Side-chain changes in a minibinder against a phage gp6-like head-tail connector protein

The target was a phage gp6-like head-tail connector protein from Clostridium.

Target sequence: MIVTLEEIKQYLRIESDCIEEDSFLELVEKSAEQYIKNTTGKLFDDRNDLAKLACLIFICDRYENRGSADLTIKAQNALSYILTQLSYCYVGDKNES

Starting binder sequence: SNLEKKEAIVAQLSALVLELVLALEFMPGGKKEFGDAIKKRKKTINQDFDSPEEKAKAFEKVLNEIKDKVPDVLKGHVNLLFDLVDMIVN

Structure prediction before any mutation:
Amino acid sequence: MIVTLEEIKQYLRIESDCIEEDSFLELVEKSAEQYIKNTTGKLFDDRNDLAKLACLIFICDRYENRGSADLTIKAQNALSYILTQLSYCYVGDKNES
Amino acid sequence: SNLEKKEAIVAQLSALVLELVLALEFMPGGKKEFGDAIKKRKKTINQDFDSPEEKAKAFEKVLNEIKDKVPDVLKGHVNLLFDLVDMIVN
Repeated sequence: MIVTLEEIKQYLRIESDCIEEDSFLELVEKSAEQYIKNTTGKLFDDRNDLAKLACLIFICDRYENRGSADLTIKAQNALSYILTQLSYCYVGDKNES
Repeated sequence: SNLEKKEAIVAQLSALVLELVLALEFMPGGKKEFGDAIKKRKKTINQDFDSPEEKAKAFEKVLNEIKDKVPDVLKGHVNLLFDLVDMIVN
């Protein structure tokens, strides 16, 4: 898990006691982790601040554009920049592949 | 040299500030709330500075304008950026 439900709500400006979309936000967070893994070839967790930024951008894009199967161009551009940096990041205790 | 090391750290600072600004701009209402800081960052990256210390101080001004408004989830990134500024200036 890269970001918690509470962190997602902080970013999206959803009140913490508004729980109606919790299941959707949890699903999109898992999708963000999968997208980041597929793009960078690496697994990240809540200790990587850059991975948190990428995850939040992905979640916001999916949250605001639920009818679209693809990331918006704006999201792709922002994520491309951040994910390039993540592709060269150190990944935890994994003996540096 | 010491100057070359500081110039490399300033380049890293500039890249990481952009990443923070992208996340702030992307959040709901972010362009409006952080618009002045986003413009100041763009001015800073395009401006000529006498030294890496002066460029780092200009980025520090951008960070100071946003630090109290940034959501808690992004404050870890902000703290990292201030640490990089300190490495250049001190």

All structures and binding outcomes described here were predicted by computation, and none was measured.

The first step put tyrosine in place of the binder's Phe34, and computed binding stayed about level. Both rings, on helix 2, only grazed the target's Arg13, so the added hydroxyl apparently had little to work with. The starting sequence remained the working design.

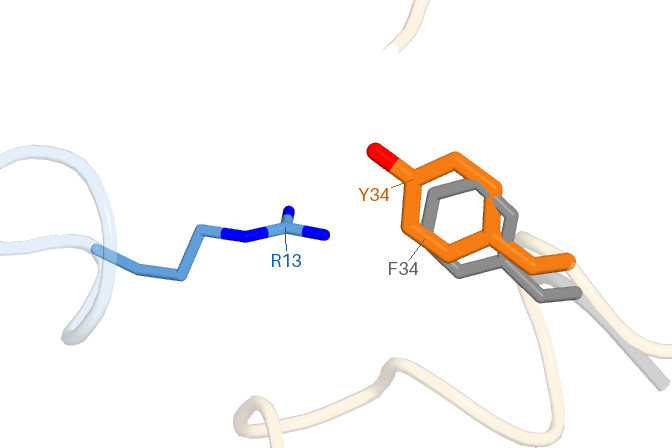
Tyrosine in place of Phe34 beside target Arg13, with the old side chain gray, the new one orange and the target's residues blue. These views use one predicted model apiece and draw its polar contacts as dashes; some don't hold up in repeat predictions, and the text doesn't count them.

Step 2 combined glutamate in place of Asp72 with tyrosine in place of His77, both on binder helix 4. Computed binding went up. The longer glutamate lay against the target's Gln10, which aspartate had hardly reached, while tyrosine kept histidine's contact with target Leu53 and extended to Asp49. The binder's Pro71 also settled against Gln10. Greater reach may have helped at either site, but the two changes were not tested apart. Both entered the working design.

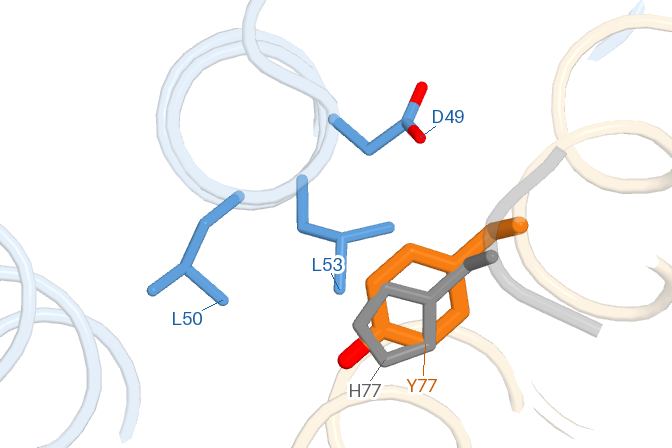
Tyrosine in place of His77, with target Asp49, Leu50 and Leu53.

Serine in place of Gln12, on binder helix 1, made no real difference to computed binding in step 3. Neither side chain held a lasting contact with the target, and glutamine was retained.

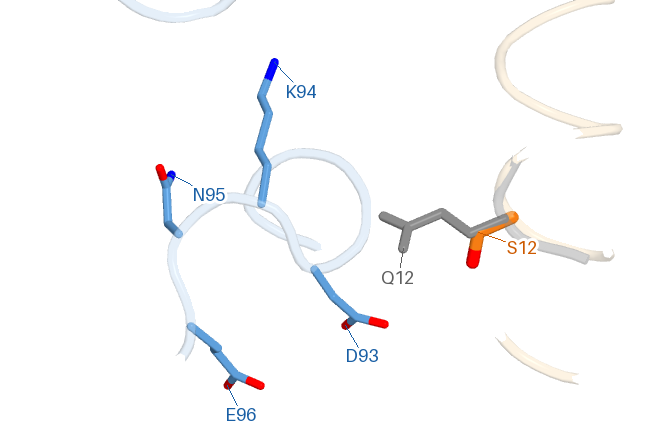
Serine in place of Gln12, with target residues Asp93 to Glu96.

In step 4 the binder received arginine in place of Glu19, on helix 1, and tyrosine in place of Met27, in the following loop. Computed binding went down. Arginine kept glutamate's contacts with target Leu50, Tyr81, Ile82 and Gln85 and added a hydrogen bond to the Tyr81 backbone, while tyrosine added one to target Arg13. However, the binder's Phe26 lost target Cys60 and Asp61, and its Pro28 lost Cys60. The bulkier pair may have shifted the loop enough to outweigh the new bonds. Neither change was kept.

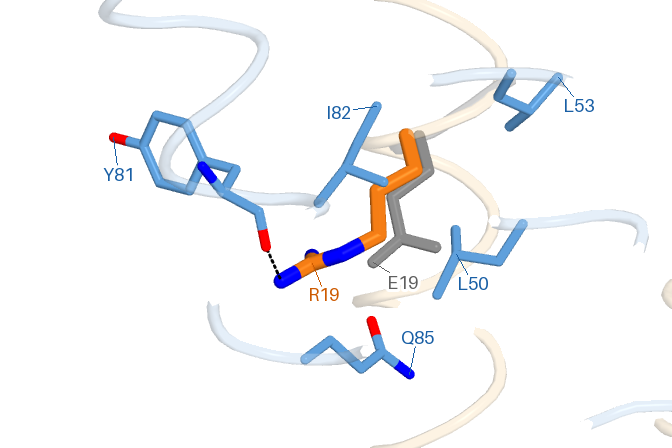
Arginine in place of Glu19, with target Leu50, Tyr81, Ile82 and Gln85.

Step 5 paired valine in place of the binder's Met27 with glutamine in place of its Glu33, and computed binding was essentially unchanged. Valine still rested on target Tyr11 and Arg13, although the backbone hydrogen bond to Tyr11 disappeared. On helix 2, neutral glutamine replaced a salt bridge to Arg13 with a hydrogen bond. Binder Phe26 and Leu22 gained contact with target Ala78, which may have offset the losses. The working design stayed as it was.

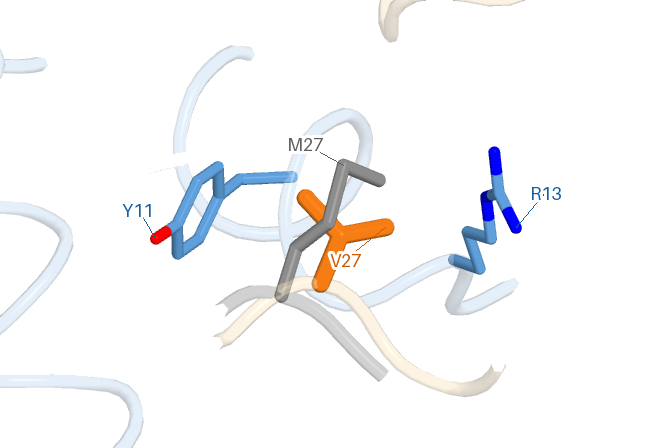
Valine in place of Met27, with target Tyr11 and Arg13.

With alanine in place of the binder's Pro71 in step 6, computed binding went down sharply. Proline, in the loop before helix 4, had leaned on target Gln10, whereas the variant could not be placed on the target with confidence. Because proline restricts the backbone, it plausibly held the start of that helix in position, though this could not be checked without a reliable structure. Proline was retained.

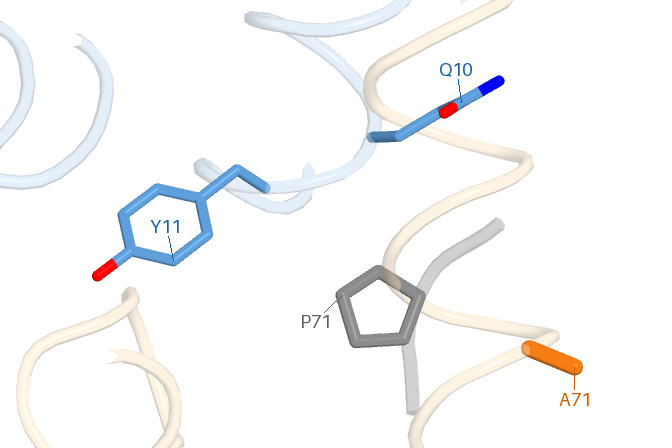
Alanine in place of Pro71, laid onto the earlier design's pose, with target Gln10 and Tyr11.

Step 7 put methionine in place of Leu18 on binder helix 1, leaving computed binding much as before. The two hydrophobic side chains are similar in size, and each lay against the target's Tyr81. The change was not carried forward.

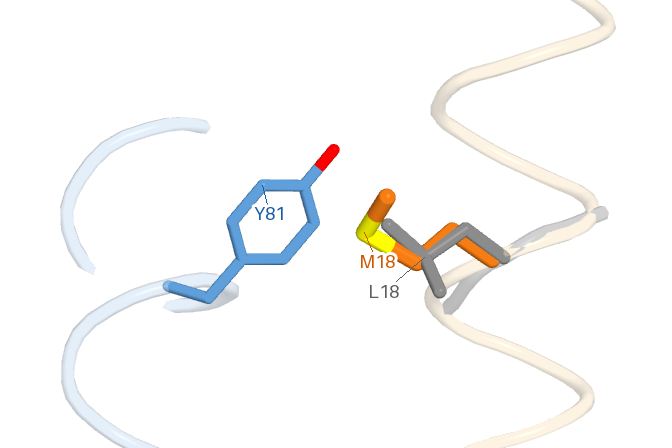
Methionine in place of Leu18, with target Tyr81.

Step 8 brought leucine in place of Val10 and phenylalanine in place of Leu18, both on binder helix 1, and computed binding went up. Position 10 made no stable target contact with either residue, and phenylalanine met the same target Tyr81 that leucine had. An aromatic ring may suit that tyrosine better, and leucine generally favors a helix more than valine does, but the contacts did not show which mattered. The working design took both changes.

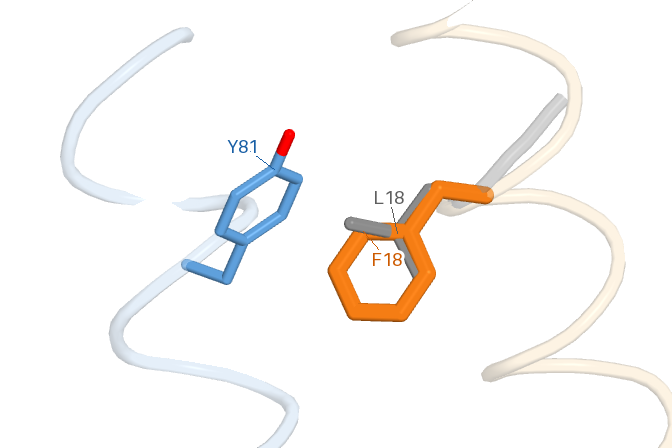
Phenylalanine in place of Leu18, with target Tyr81.

Computed binding held steady in step 9, with glutamine in place of the binder's Glu19. Glutamine remained against target Leu50 and Ile82 and traded packing on Tyr81 for a hydrogen bond to its backbone. Removing the charge at nearly constant size thus brought no evident benefit, and glutamate stayed.

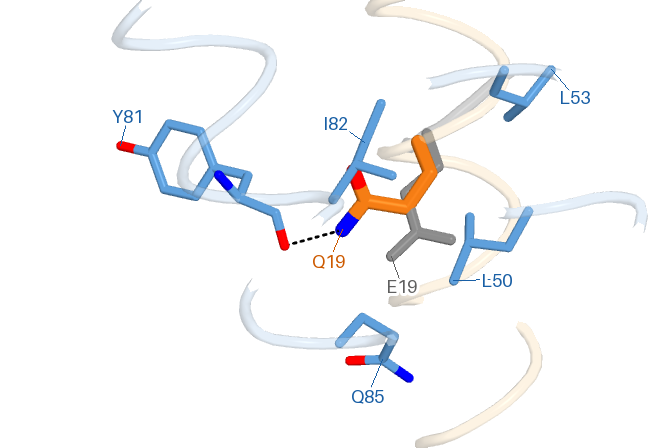
Glutamine in place of Glu19, with target Leu50, Tyr81 and Ile82.

In step 10, glutamine in place of the binder's Lys31 came together with isoleucine in place of its Glu72. Computed binding went down. Lys31, on helix 2, had sat near the like charge of target Lys74, which glutamine scarcely touched, and isoleucine kept glutamate's contact with target Gln10. As in step 4, binder Phe26 and Pro28 drew away from target Cys60, and Phe26 from Asp61. Any relief of repulsion was seemingly outweighed, perhaps because a branched, nonpolar residue suited the polar Gln10 poorly, but neither change could be singled out. Both were dropped.

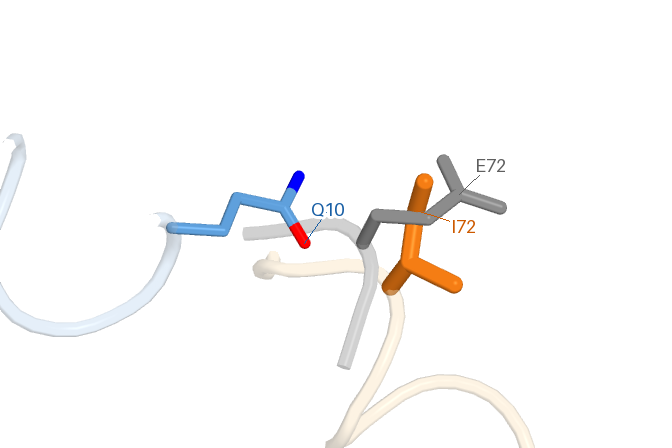
Isoleucine in place of Glu72, with target Gln10.

Step 11 put serine in place of the binder's Glu19, and computed binding went up by a large margin. Of the target residues that glutamate had touched, Leu50, Tyr81 and Ile82, serine retained only Ile82. Meanwhile the backbone of binder Ala15 formed a hydrogen bond to Tyr81, and binder Tyr77 reached Leu50. Since glutamine had not helped, size probably mattered more than charge, with a short side chain letting helix 1 settle closer to this largely hydrophobic patch. Serine joined the working design.

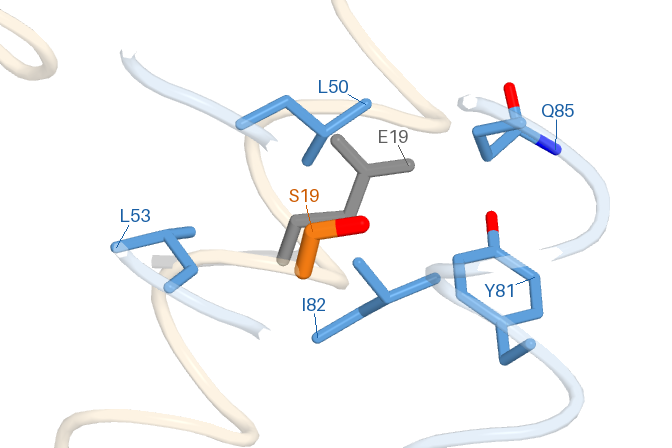
Serine in place of Glu19, with target Leu50, Tyr81 and Ile82.

Step 12 tried isoleucine in place of both Gln12 and Leu74 of the binder, with little effect on computed binding. Position 12 gave up a contact that glutamine had by then made with target Tyr90. On helix 4, isoleucine kept leucine's contact with target Tyr11 and added Leu53. These shifts may have cancelled or may both have been minor, and neither change was adopted.

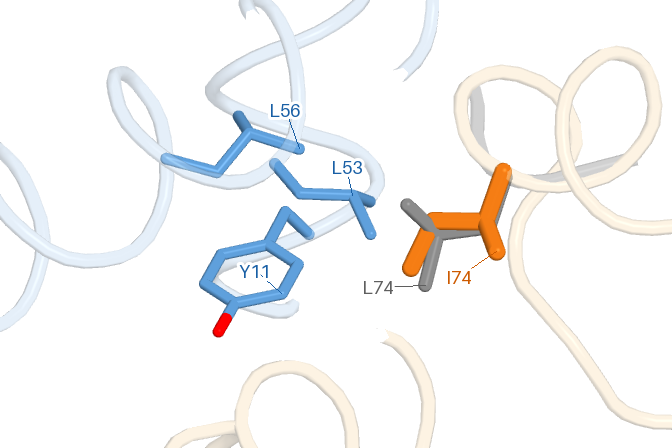
Isoleucine in place of Leu74, with target Tyr11, Leu53 and Leu56.

When step 13 put methionine in place of Arg41 on binder helix 2, computed binding went up. Neither residue had a persistent contact with the target. Elsewhere, binder Pro28 regained target Cys60, while binder Ala23 and Met27 lost target Ile57 and Arg13, respectively. These contacts did not explain the gain, which may have arisen within the binder's own fold. Methionine was carried forward.

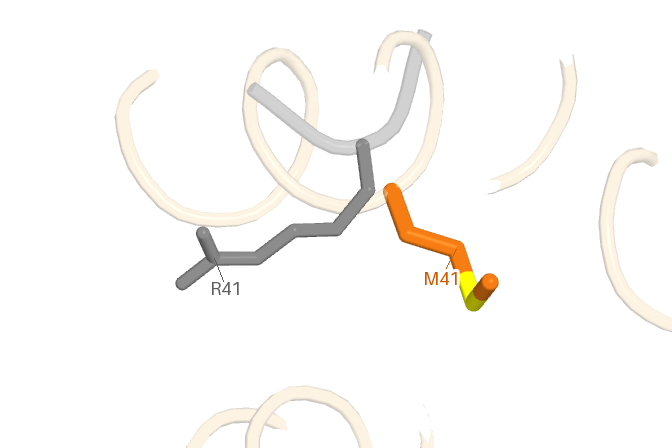
Methionine in place of Arg41, with no target residue near enough to be drawn.

Glutamate in place of Asp83, on binder helix 4, left computed binding about the same in step 14. The change preserved the charge, and neither side chain engaged the target consistently. Aspartate was kept.

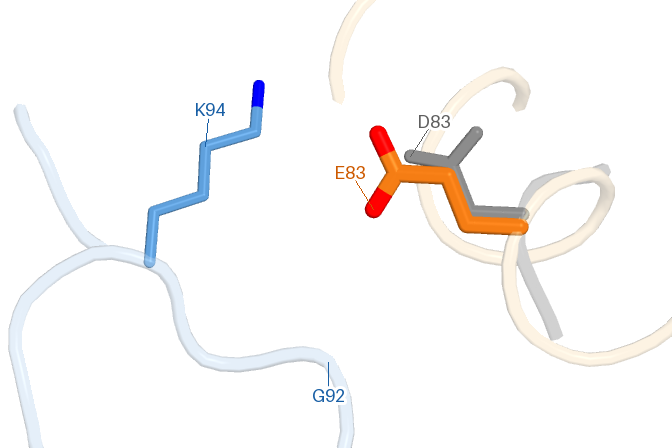
Glutamate in place of Asp83, with target Gly92 and Lys94.

Step 15 put phenylalanine in place of the neighboring Leu84, and computed binding hardly moved. Like leucine, the larger ring found no regular partner on the target, so the working design was unaltered.

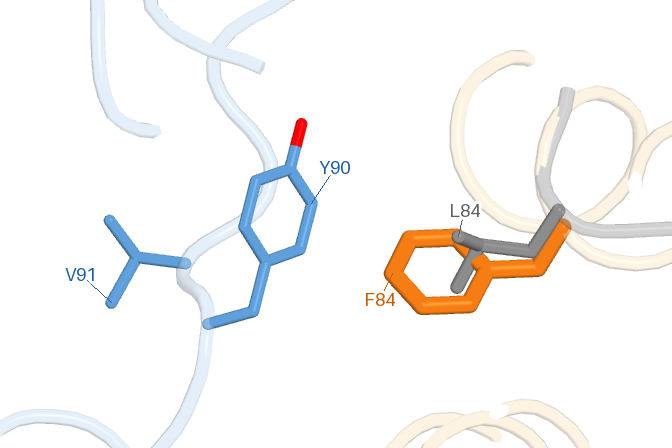
Phenylalanine in place of Leu84, with target Tyr90 and Val91.

In step 16, phenylalanine went in place of Val73 on binder helix 4, and computed binding went down. Valine had fitted against target Glu7, Gln10 and Leu56, with a backbone hydrogen bond to Gln10. The ring touched the same residues and Tyr11 as well, but that bond was lost. So were the contacts of binder Pro71 with Gln10 and binder Leu74 with Tyr11, and the bond from binder Ala15 to target Tyr81. The ring was probably too large for the site and displaced its neighbors. Valine stayed.

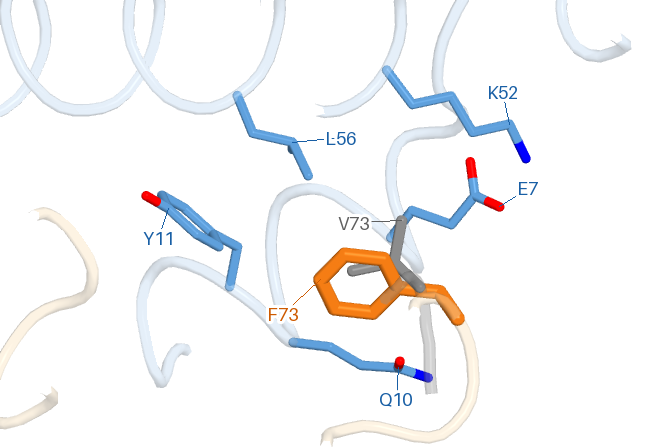
Phenylalanine in place of Val73, with target Glu7, Gln10, Tyr11 and Leu56.

Step 17 combined alanine in place of the binder's Ser19 with phenylalanine in place of its Tyr77. Computed binding showed no clear change. Alanine still touched target Ile82, and phenylalanine still covered target Asp49, Leu50 and Leu53. Each change removed a hydroxyl, suggesting that smallness at 19 and the ring at 77 mattered more than those groups. The pair was not adopted.

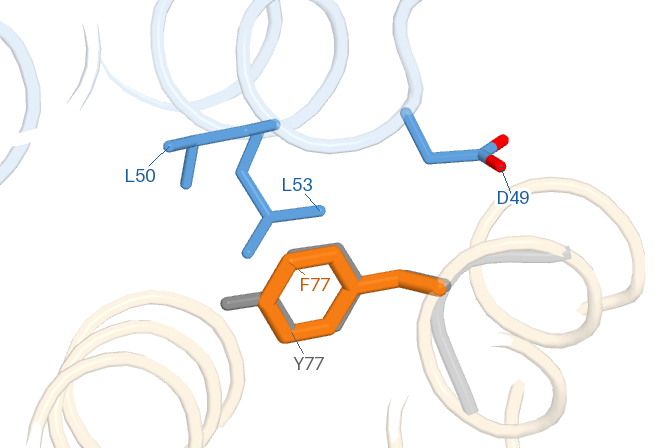
Phenylalanine in place of Tyr77, with target Asp49, Leu50 and Leu53.

The best design overall was the working design from step 13, which differed from the start by Leu10, Phe18, Ser19, Met41, Glu72 and Tyr77. Its computed binding was far above that of the starting binder, and its interface was predicted with confidence.

Final binder sequence: SNLEKKEAILAQLSALVFSLVLALEFMPGGKKEFGDAIKKMKKTINQDFDSPEEKAKAFEKVLNEIKDKVPEVLKGYVNLLFDLVDMIVN

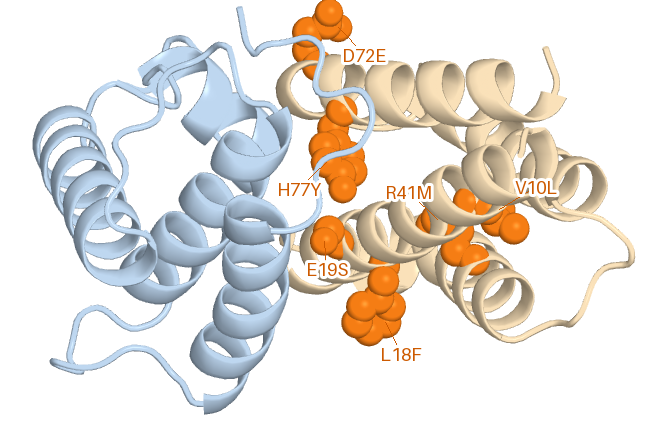
The final complex, with the target pale blue, the binder pale orange and the side chains that differ from the start as orange spheres.

Against this target, the predictions favored hydrophobic packing from binder helices 1 and 4, supported by backbone hydrogen bonds. On helix 1, the clearest preference was for a small residue at 19, facing target Ile82, with Phe18 and Leu22 against target Tyr81. Phe26 covered target Ile57, Lys74, Ala75 and Ala78, the backbones of Ala23 and Met27 bonded to target Tyr11, and Pro28 lay on target Leu12 and Cys60. Of these, only Met27 was varied. The binder's Glu33 paired with target Arg13, although a variant lacking that salt bridge fared about as well.

Around helix 4, the predictions favored proline at 71, a compact valine at 73 between target Glu7, Gln10 and Leu56, an aliphatic residue at 74 against target Tyr11, and an aromatic ring at 77 over target Asp49, Leu50 and Leu53. Glutamate at 72, tyrosine at 77, leucine at 10 and phenylalanine at 18 were favored only as members of pairs, and methionine at 41 was favored without touching the target. The changes tried at binder positions 12, 34, 83 and 84 offered nothing. The predictions argued against replacing Pro71, placing a bulky ring at 73 or keeping a long side chain at 19, and against assuming that an added contact or hydrogen bond is worth displacing its neighbors.